# Minibinder mutants against a YheU family protein

The target was a YheU family protein from Legionellaceae.

Target sequence: MIEIDSSLLSKAHLDSLISQIIAQKAAYDGADKRGIDEKKQQLLQQIQQGLSVIVYDAKDHFYDVISAEEFQKSCP

Starting binder sequence: SAADRTIRALERRLAAIERKVAVAVPSEFEGILEELTDLSNDIHRAYHRFRRDRRASAQLAAVRAELQRTLVAVVPGMLDAEAEARRRGLNN

The two are predicted to dock like this:
């Protein structure tokens, strides 16, 4: 996995990336539409605070948001 | 020194990737991201190996910062290409 520095992305690209990640997770766990906007804002706030990081998985070719702690444990 | 040789090799790998990015088409982006991921892992290992060498650590931090800028040159292009593919799929 590689961290993507969200501060270097445009607002439009950051929004698109987070929306894609949330849509994939919502389909997986069956989340309703009411919670999607709230989850998006929660993830954006966690990223801004440094509690979560955006990553790319080169093995399976997907983007994700994981906790900064989980990312540190996944480092080689 | 071992640190100098390691850092020069990492810098050469990044420069080669940067040249690829400058002329890349969307089909090449996943491969480039894989190369950047491998390089990021090697930079991390070098940072740990040379952590007591203040000059080497500063140089490695600079290489990591440049890698992040290269990564952000690729990621928007991948997102745009994926969005275009979805638009075409909706037209079928």
């Amino acid at each position: 996995m590689i961290e993507i520095d969200s501060s270097l992305l445009s607002k439009a690209h950051l929004d698109s990336l987070i929306s894609q990640i949330i849509a994939q997770k919502a389909a997986y766990d069956g989340a309703d539409k009411r919670g999607i906007d709230e989850k998006k804002q929660q993830l954006l706030q966690q990223i801004q605070q440094g509690l979560s990081v955006i990553v790319y998985d080169a093995k399976d070719h997907f983007y994700d948001v994981i906790s900064a702690e989980e990312f540190q444990k996944s480092c080689p | 020194s071992a640190a100098d040789r390691t850092i020069r090799a990492l810098e050469r790998r990044l420069a080669a990737i940067e040249r690829k990015v400058a002329v890349a088409v969307p089909s090449e982006f996943e491969g480039i991201l894989e190369e950047l991921t491998d390089l990021s892992n090697d930079i991390h290992r070098a940072y740990h190996r040379f952590r007591r060498d203040r000059r080497a650590s500063a140089q490695l931090a600079a290489v990591r910062a440049e890698l992040q800028r290269t990564l952000v040159a690729v990621v928007p292009g991948m997102l745009d290409a994926e969005a275009e593919a979805r638009r075409r799929g909706l037209n079928n």

All structures and outcomes below came from computational prediction, and none was measured in an assay.

## T37P

In the starting binder, the first parent sequence, T37 on helix 2 packed against target M1, I2 and A58. The T37P mutant was predicted to show weaker binding than the parent sequence. Proline lost target M1, and contacts with target Y63 and L9 lapsed elsewhere. Lacking a backbone amide hydrogen, it probably distorted the helix.

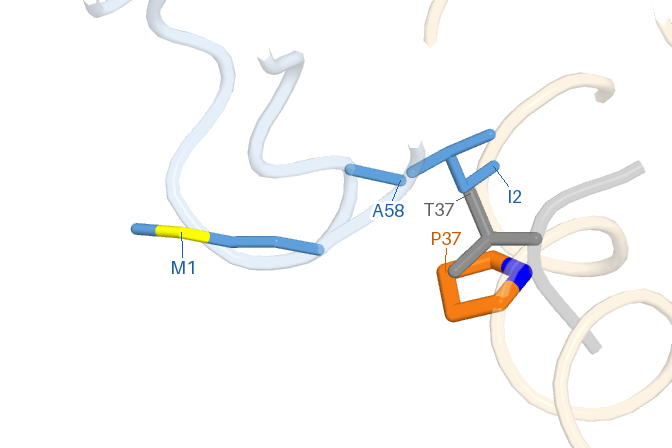
T37P with target M1, I2 and A58, showing the old side chain in gray, the new in orange and target residues in blue. Only one of the repeated predictions is pictured each time, with dashes for its possible hydrogen bonds; the discussion ignores those that don't recur across predictions.

## R64Y

Binder R64, on helix 3, had no steady partner on the target. According to the prediction, R64Y bound better than the parent sequence, and it was carried forward. Tyrosine only grazed target E3, while binder R45 gained contact with target P76. These modest changes did not clearly explain the gain.

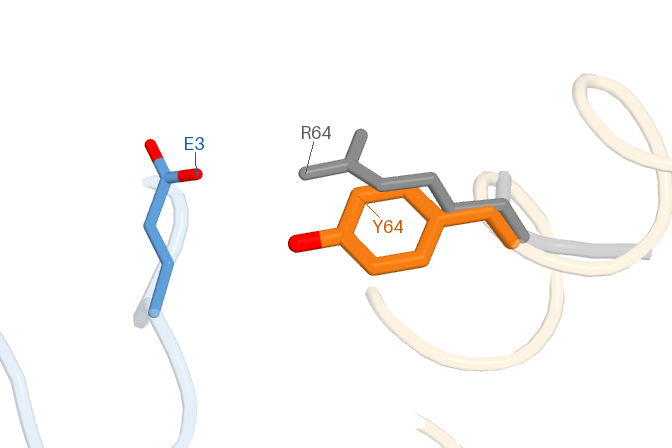
R64Y with target E3.

## V75L

Binder V75, on helix 3, rested against target I4 and Y63. V75L was expected to weaken the complex relative to the parent sequence. Leucine kept both partners and reached target L9, which binder P76 lost. The larger side chain may have crowded an already filled space.

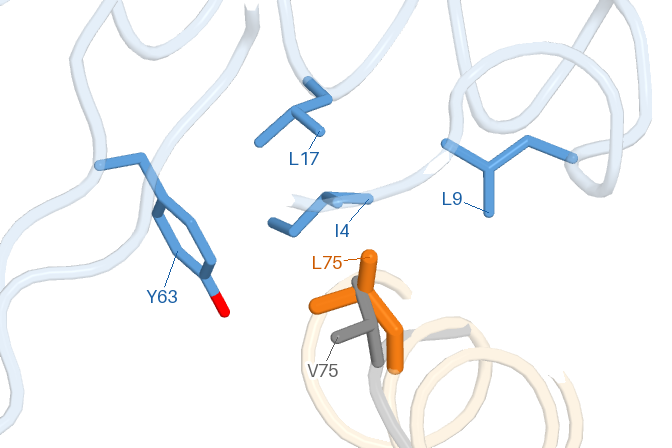
V75L with target I4, L9, L17 and Y63.

## L36I

Binder L36, on helix 2, made only marginal contact with target I2. With L36I, predicted binding fell far below that of the parent sequence. The contacts were unchanged and offered no explanation, although β-branched isoleucine may have suited the helix less well.

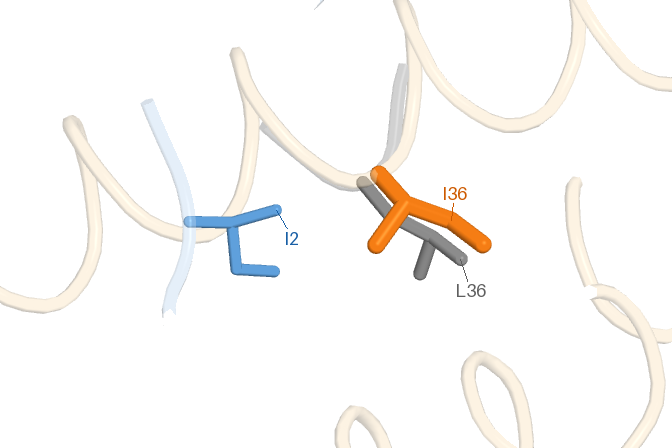
L36I with target I2.

## L71F

Binder L71, on helix 3, lay against target I2 and I4. The L71F mutant was predicted to show much weaker binding than the parent sequence. The ring added target Y56, but binder N41, H44 and R45 all lost target P76, suggesting that its bulk shifted helix 2 off the target's C-terminus.

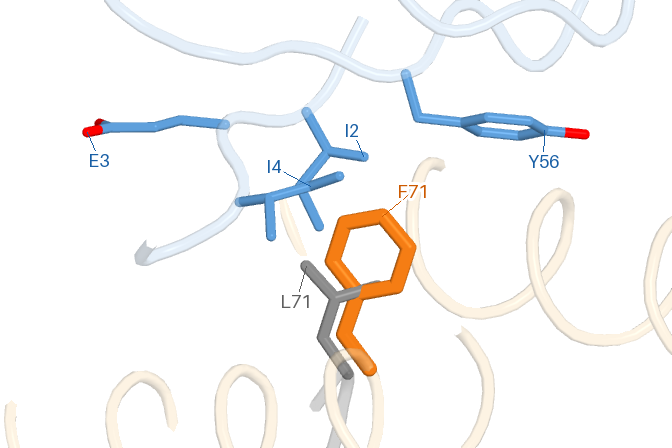
L71F with target I2, E3, I4 and Y56.

## Y64I

Binder Y64 lightly touched target E3. According to the prediction, Y64I bound worse than the parent sequence. Isoleucine made no lasting contact, and binder N41 lost target P76. Hydrophobicity alone apparently could not substitute for tyrosine.

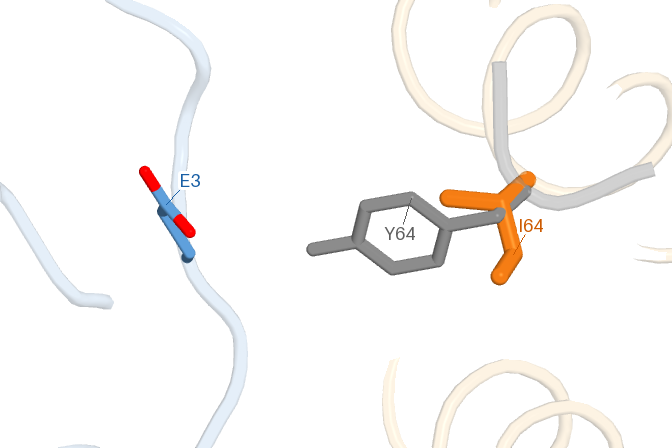
Y64I with target E3.

## E30D

Binder E30, on helix 2, brushed target Y56 and H61. E30D was expected to weaken the complex greatly relative to the parent sequence. Aspartate packed against target H61, while binder R45 lost target P76. Since the charge was conserved, the shorter reach or lower helix propensity of aspartate was a likelier cause.

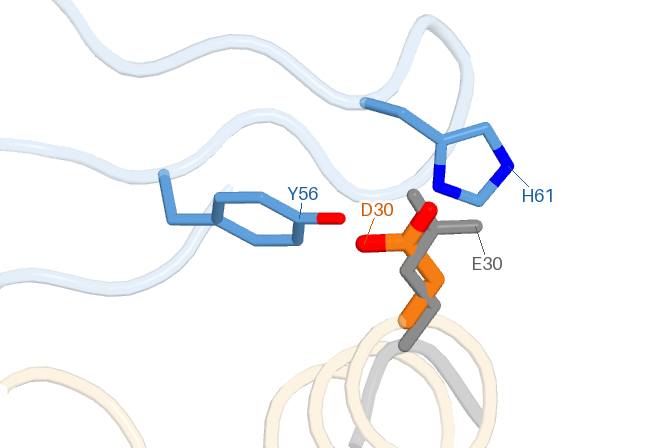
E30D with target Y56 and H61.

## Y64K/D80Q

On binder helix 3, Y64 grazed target E3 and D80 hydrogen-bonded to target H13. With Y64K/D80Q, computed binding went down from that of the parent sequence. Neither new residue held a target contact, and binder N41 and R45 lost target P76, although a hydrogen bond appeared between binder E34 and target H61. Either edit could have been responsible.

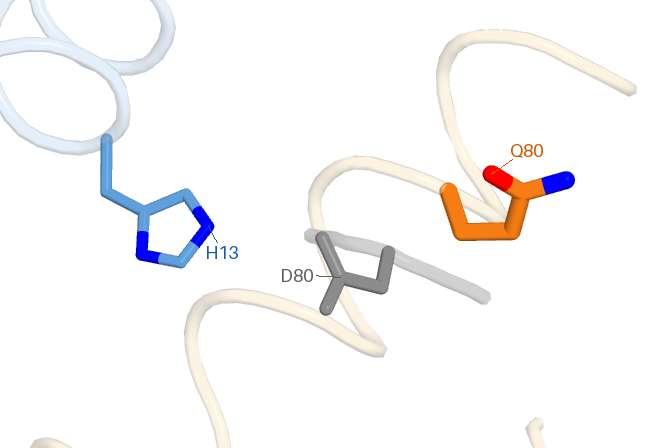
D80Q with target H13.

## Y64N

Y64N again replaced the binder tyrosine bordering target E3. The mutant was predicted to show weaker binding than the parent sequence. Asparagine found no stable partner, and binder V72 lost target L9. A small polar group thus seemed unable to stand in for the aromatic ring.

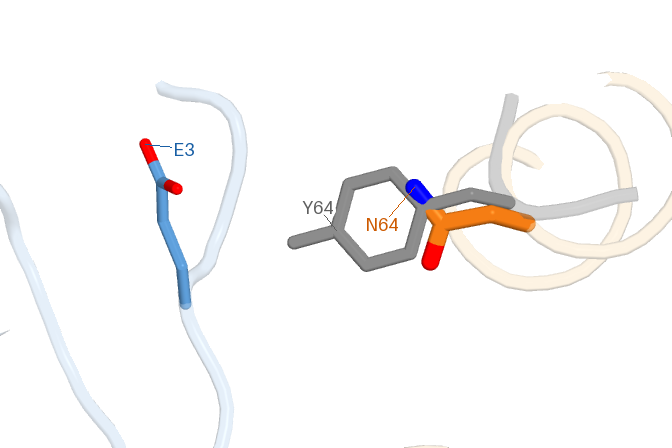
Y64N with target E3.

## L71W/D80S

Binder L71 packed against target I2 and I4, and binder D80 hydrogen-bonded to target H13. According to the prediction, L71W/D80S bound far worse than the parent sequence. The binder could not be placed reliably, so its contacts were unknown. Crowding by tryptophan would agree with L71F, but the two edits were not separated.

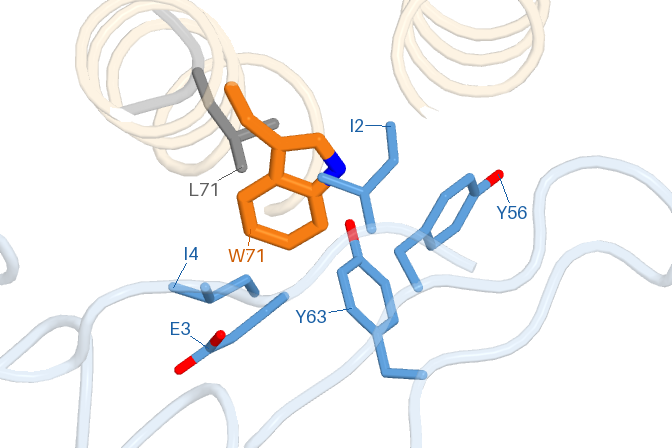
L71W with target I2, E3, I4, Y56 and Y63.

## L33M/V72W

Binder L33, on helix 2, touched target Y56, and binder V72, on helix 3, touched target L8 and L9. L33M/V72W was expected to weaken the complex relative to the parent sequence. Methionine retained target Y56. Tryptophan packed against target L8 and hydrogen-bonded to its backbone but lost L9. The large ring may have fitted poorly, though neither edit was tested alone.

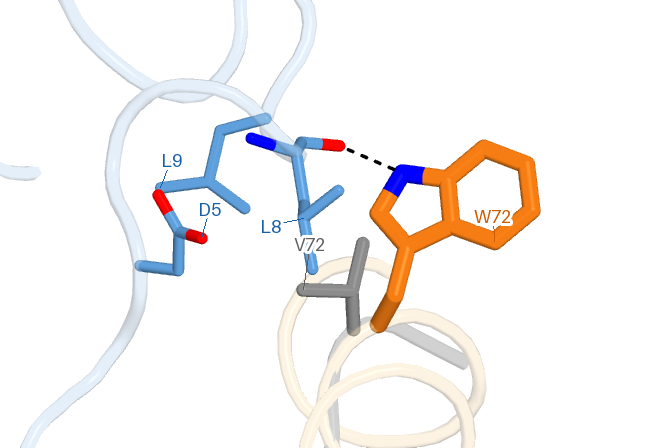
V72W with target D5, L8 and L9.

## L33M/H48K

On binder helix 2, L33 lay against target Y56, whereas H48 had no consistent contact. With L33M/H48K, predicted binding rose above that of the parent sequence, and both edits were carried forward. Methionine kept target Y56, lysine packed against target P76 and hydrogen-bonded to its backbone, and binder Y64 gained a hydrogen bond to target E3. A long, positive side chain plausibly suited the target's C-terminus, but the gain could not be assigned to either edit.

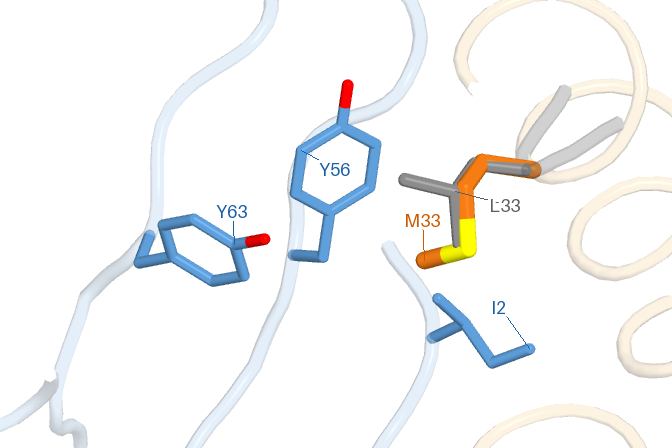
L33M with target I2, Y56 and Y63.

## E30F

Binder E30 now packed against target H61. The E30F mutant was predicted to show binding on par with the parent sequence and was not retained. Phenylalanine kept that contact, while binder T37 lost target A58. Together with E30D, this suggested that reach or helix compatibility mattered more here than charge.

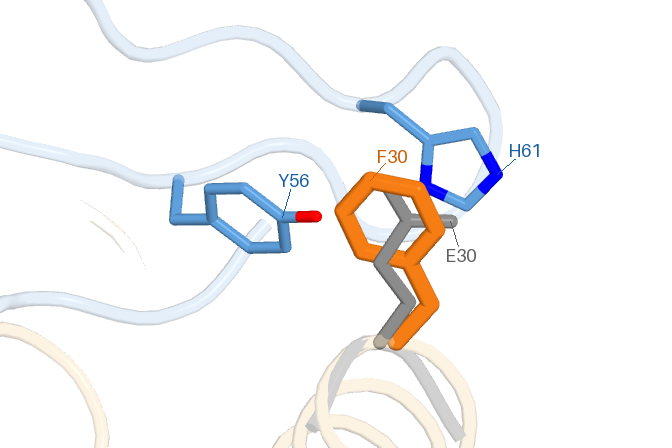
E30F with target Y56 and H61.

## K48R

Binder K48 engaged target P76 through packing and a hydrogen bond to its backbone. According to the prediction, K48R bound about as well as the parent sequence, which kept its lysine. Arginine reproduced both interactions, presumably because it is also a long, positively charged donor.

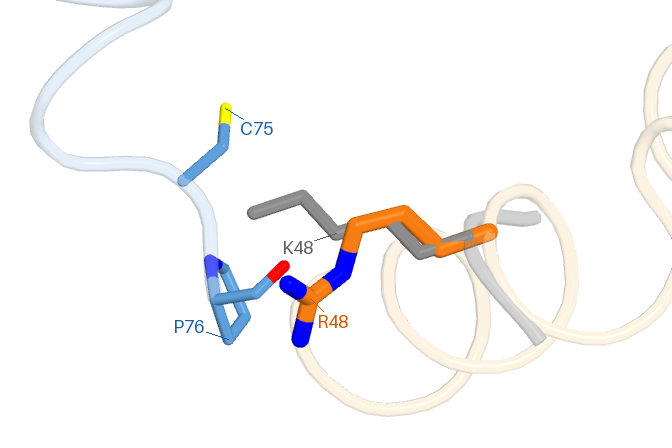
K48R with target C75 and P76.

## P76S

The binder's own P76, on helix 3, sat against target L9 and H13. P76S was expected to strengthen the complex relative to the parent sequence and was carried forward. Serine gave up target L9 but kept H13 and added a hydrogen bond to it. Elsewhere, binder E34 gained target H61, binder H44 lost target C75, and binder Y64 lost its hydrogen bond. The new polar contact, relief of proline strain in the helix, or both may have outweighed the losses.

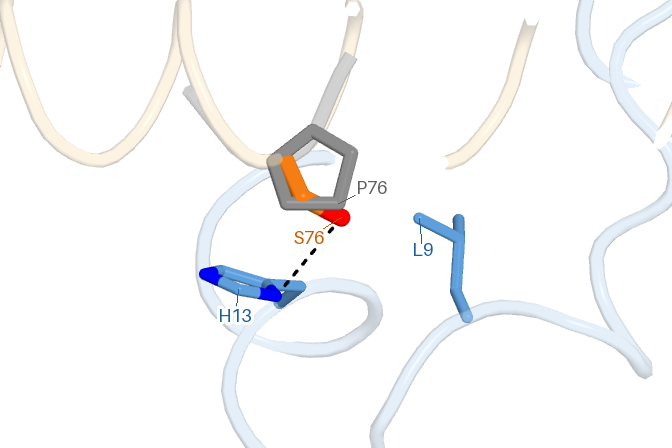
P76S with target L9 and H13.

## D80N

Binder D80 formed a hydrogen bond with target H13. With D80N, modelled binding stayed near that of the parent sequence, and the edit was not kept. Asparagine preserved the bond, suggesting that a negative charge was unnecessary.

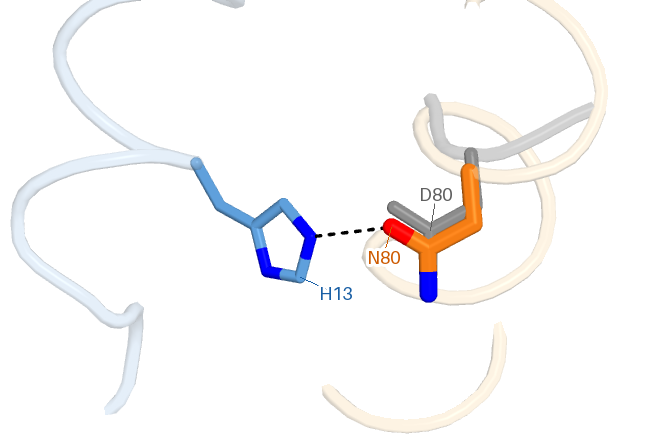
D80N with target H13.

## V75M

Binder V75 still contacted target I4 and Y63. The V75M mutant was predicted to show much weaker binding than the parent sequence. Methionine held both partners, but binder T37 lost target M1, and binder N41 and R45 lost target P76. As with leucine, extra volume here probably disturbed packing elsewhere.

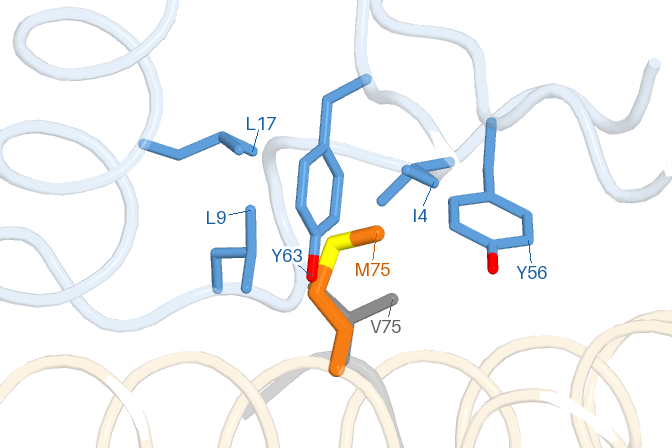
V75M with target I4, L9, L17, Y56 and Y63.

## L33M/H48K/R64Y/P76S

The best design overall carried L33M/H48K/R64Y/P76S. Its interface was modelled with confidence, and it was predicted to bind far better than the starting binder.

Final binder sequence: SAADRTIRALERRLAAIERKVAVAVPSEFEGIMEELTDLSNDIHRAYKRFRRDRRASAQLAAVYAELQRTLVAVVSGMLDAEAEARRRGLNN

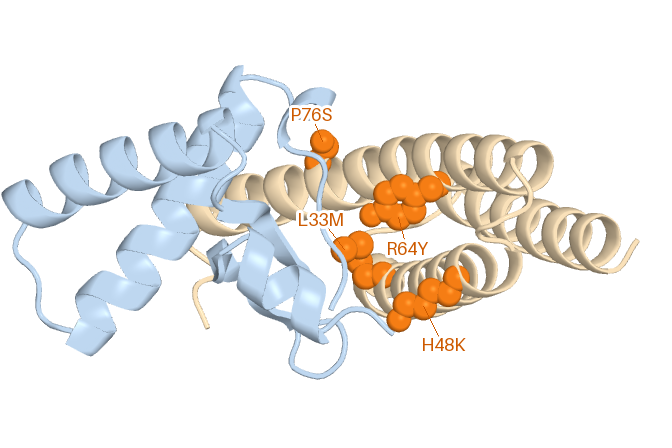
The whole final complex, with the target in pale blue, the binder in pale orange and the side chains of L33M/H48K/R64Y/P76S as orange spheres.

The predictions favored a closely fitted hydrophobic center on binder helix 3, where L71, V72, V75 and L79 covered target I2, I4, L8, L9, L17 and Y63. On binder helix 2, M33 met target Y56, and T37 met target M1, I2 and A58. Hydrogen bonds flanked this center, running from binder Q68 to the backbone of target E3 and D5, and from binder E82 to target Q20, although neither position was varied.

Elsewhere on the binder, the predictions favored tyrosine at 64 and serine over proline at 76, with aspartate or asparagine at 80 also bonding to target H13. Lysine and arginine served about equally at 48, facing the target's C-terminus, as did glutamate and phenylalanine at 30. They disfavored larger side chains at binder positions 71 and 75, and possibly 72, along with proline at 37, isoleucine at 36 and aspartate at 30.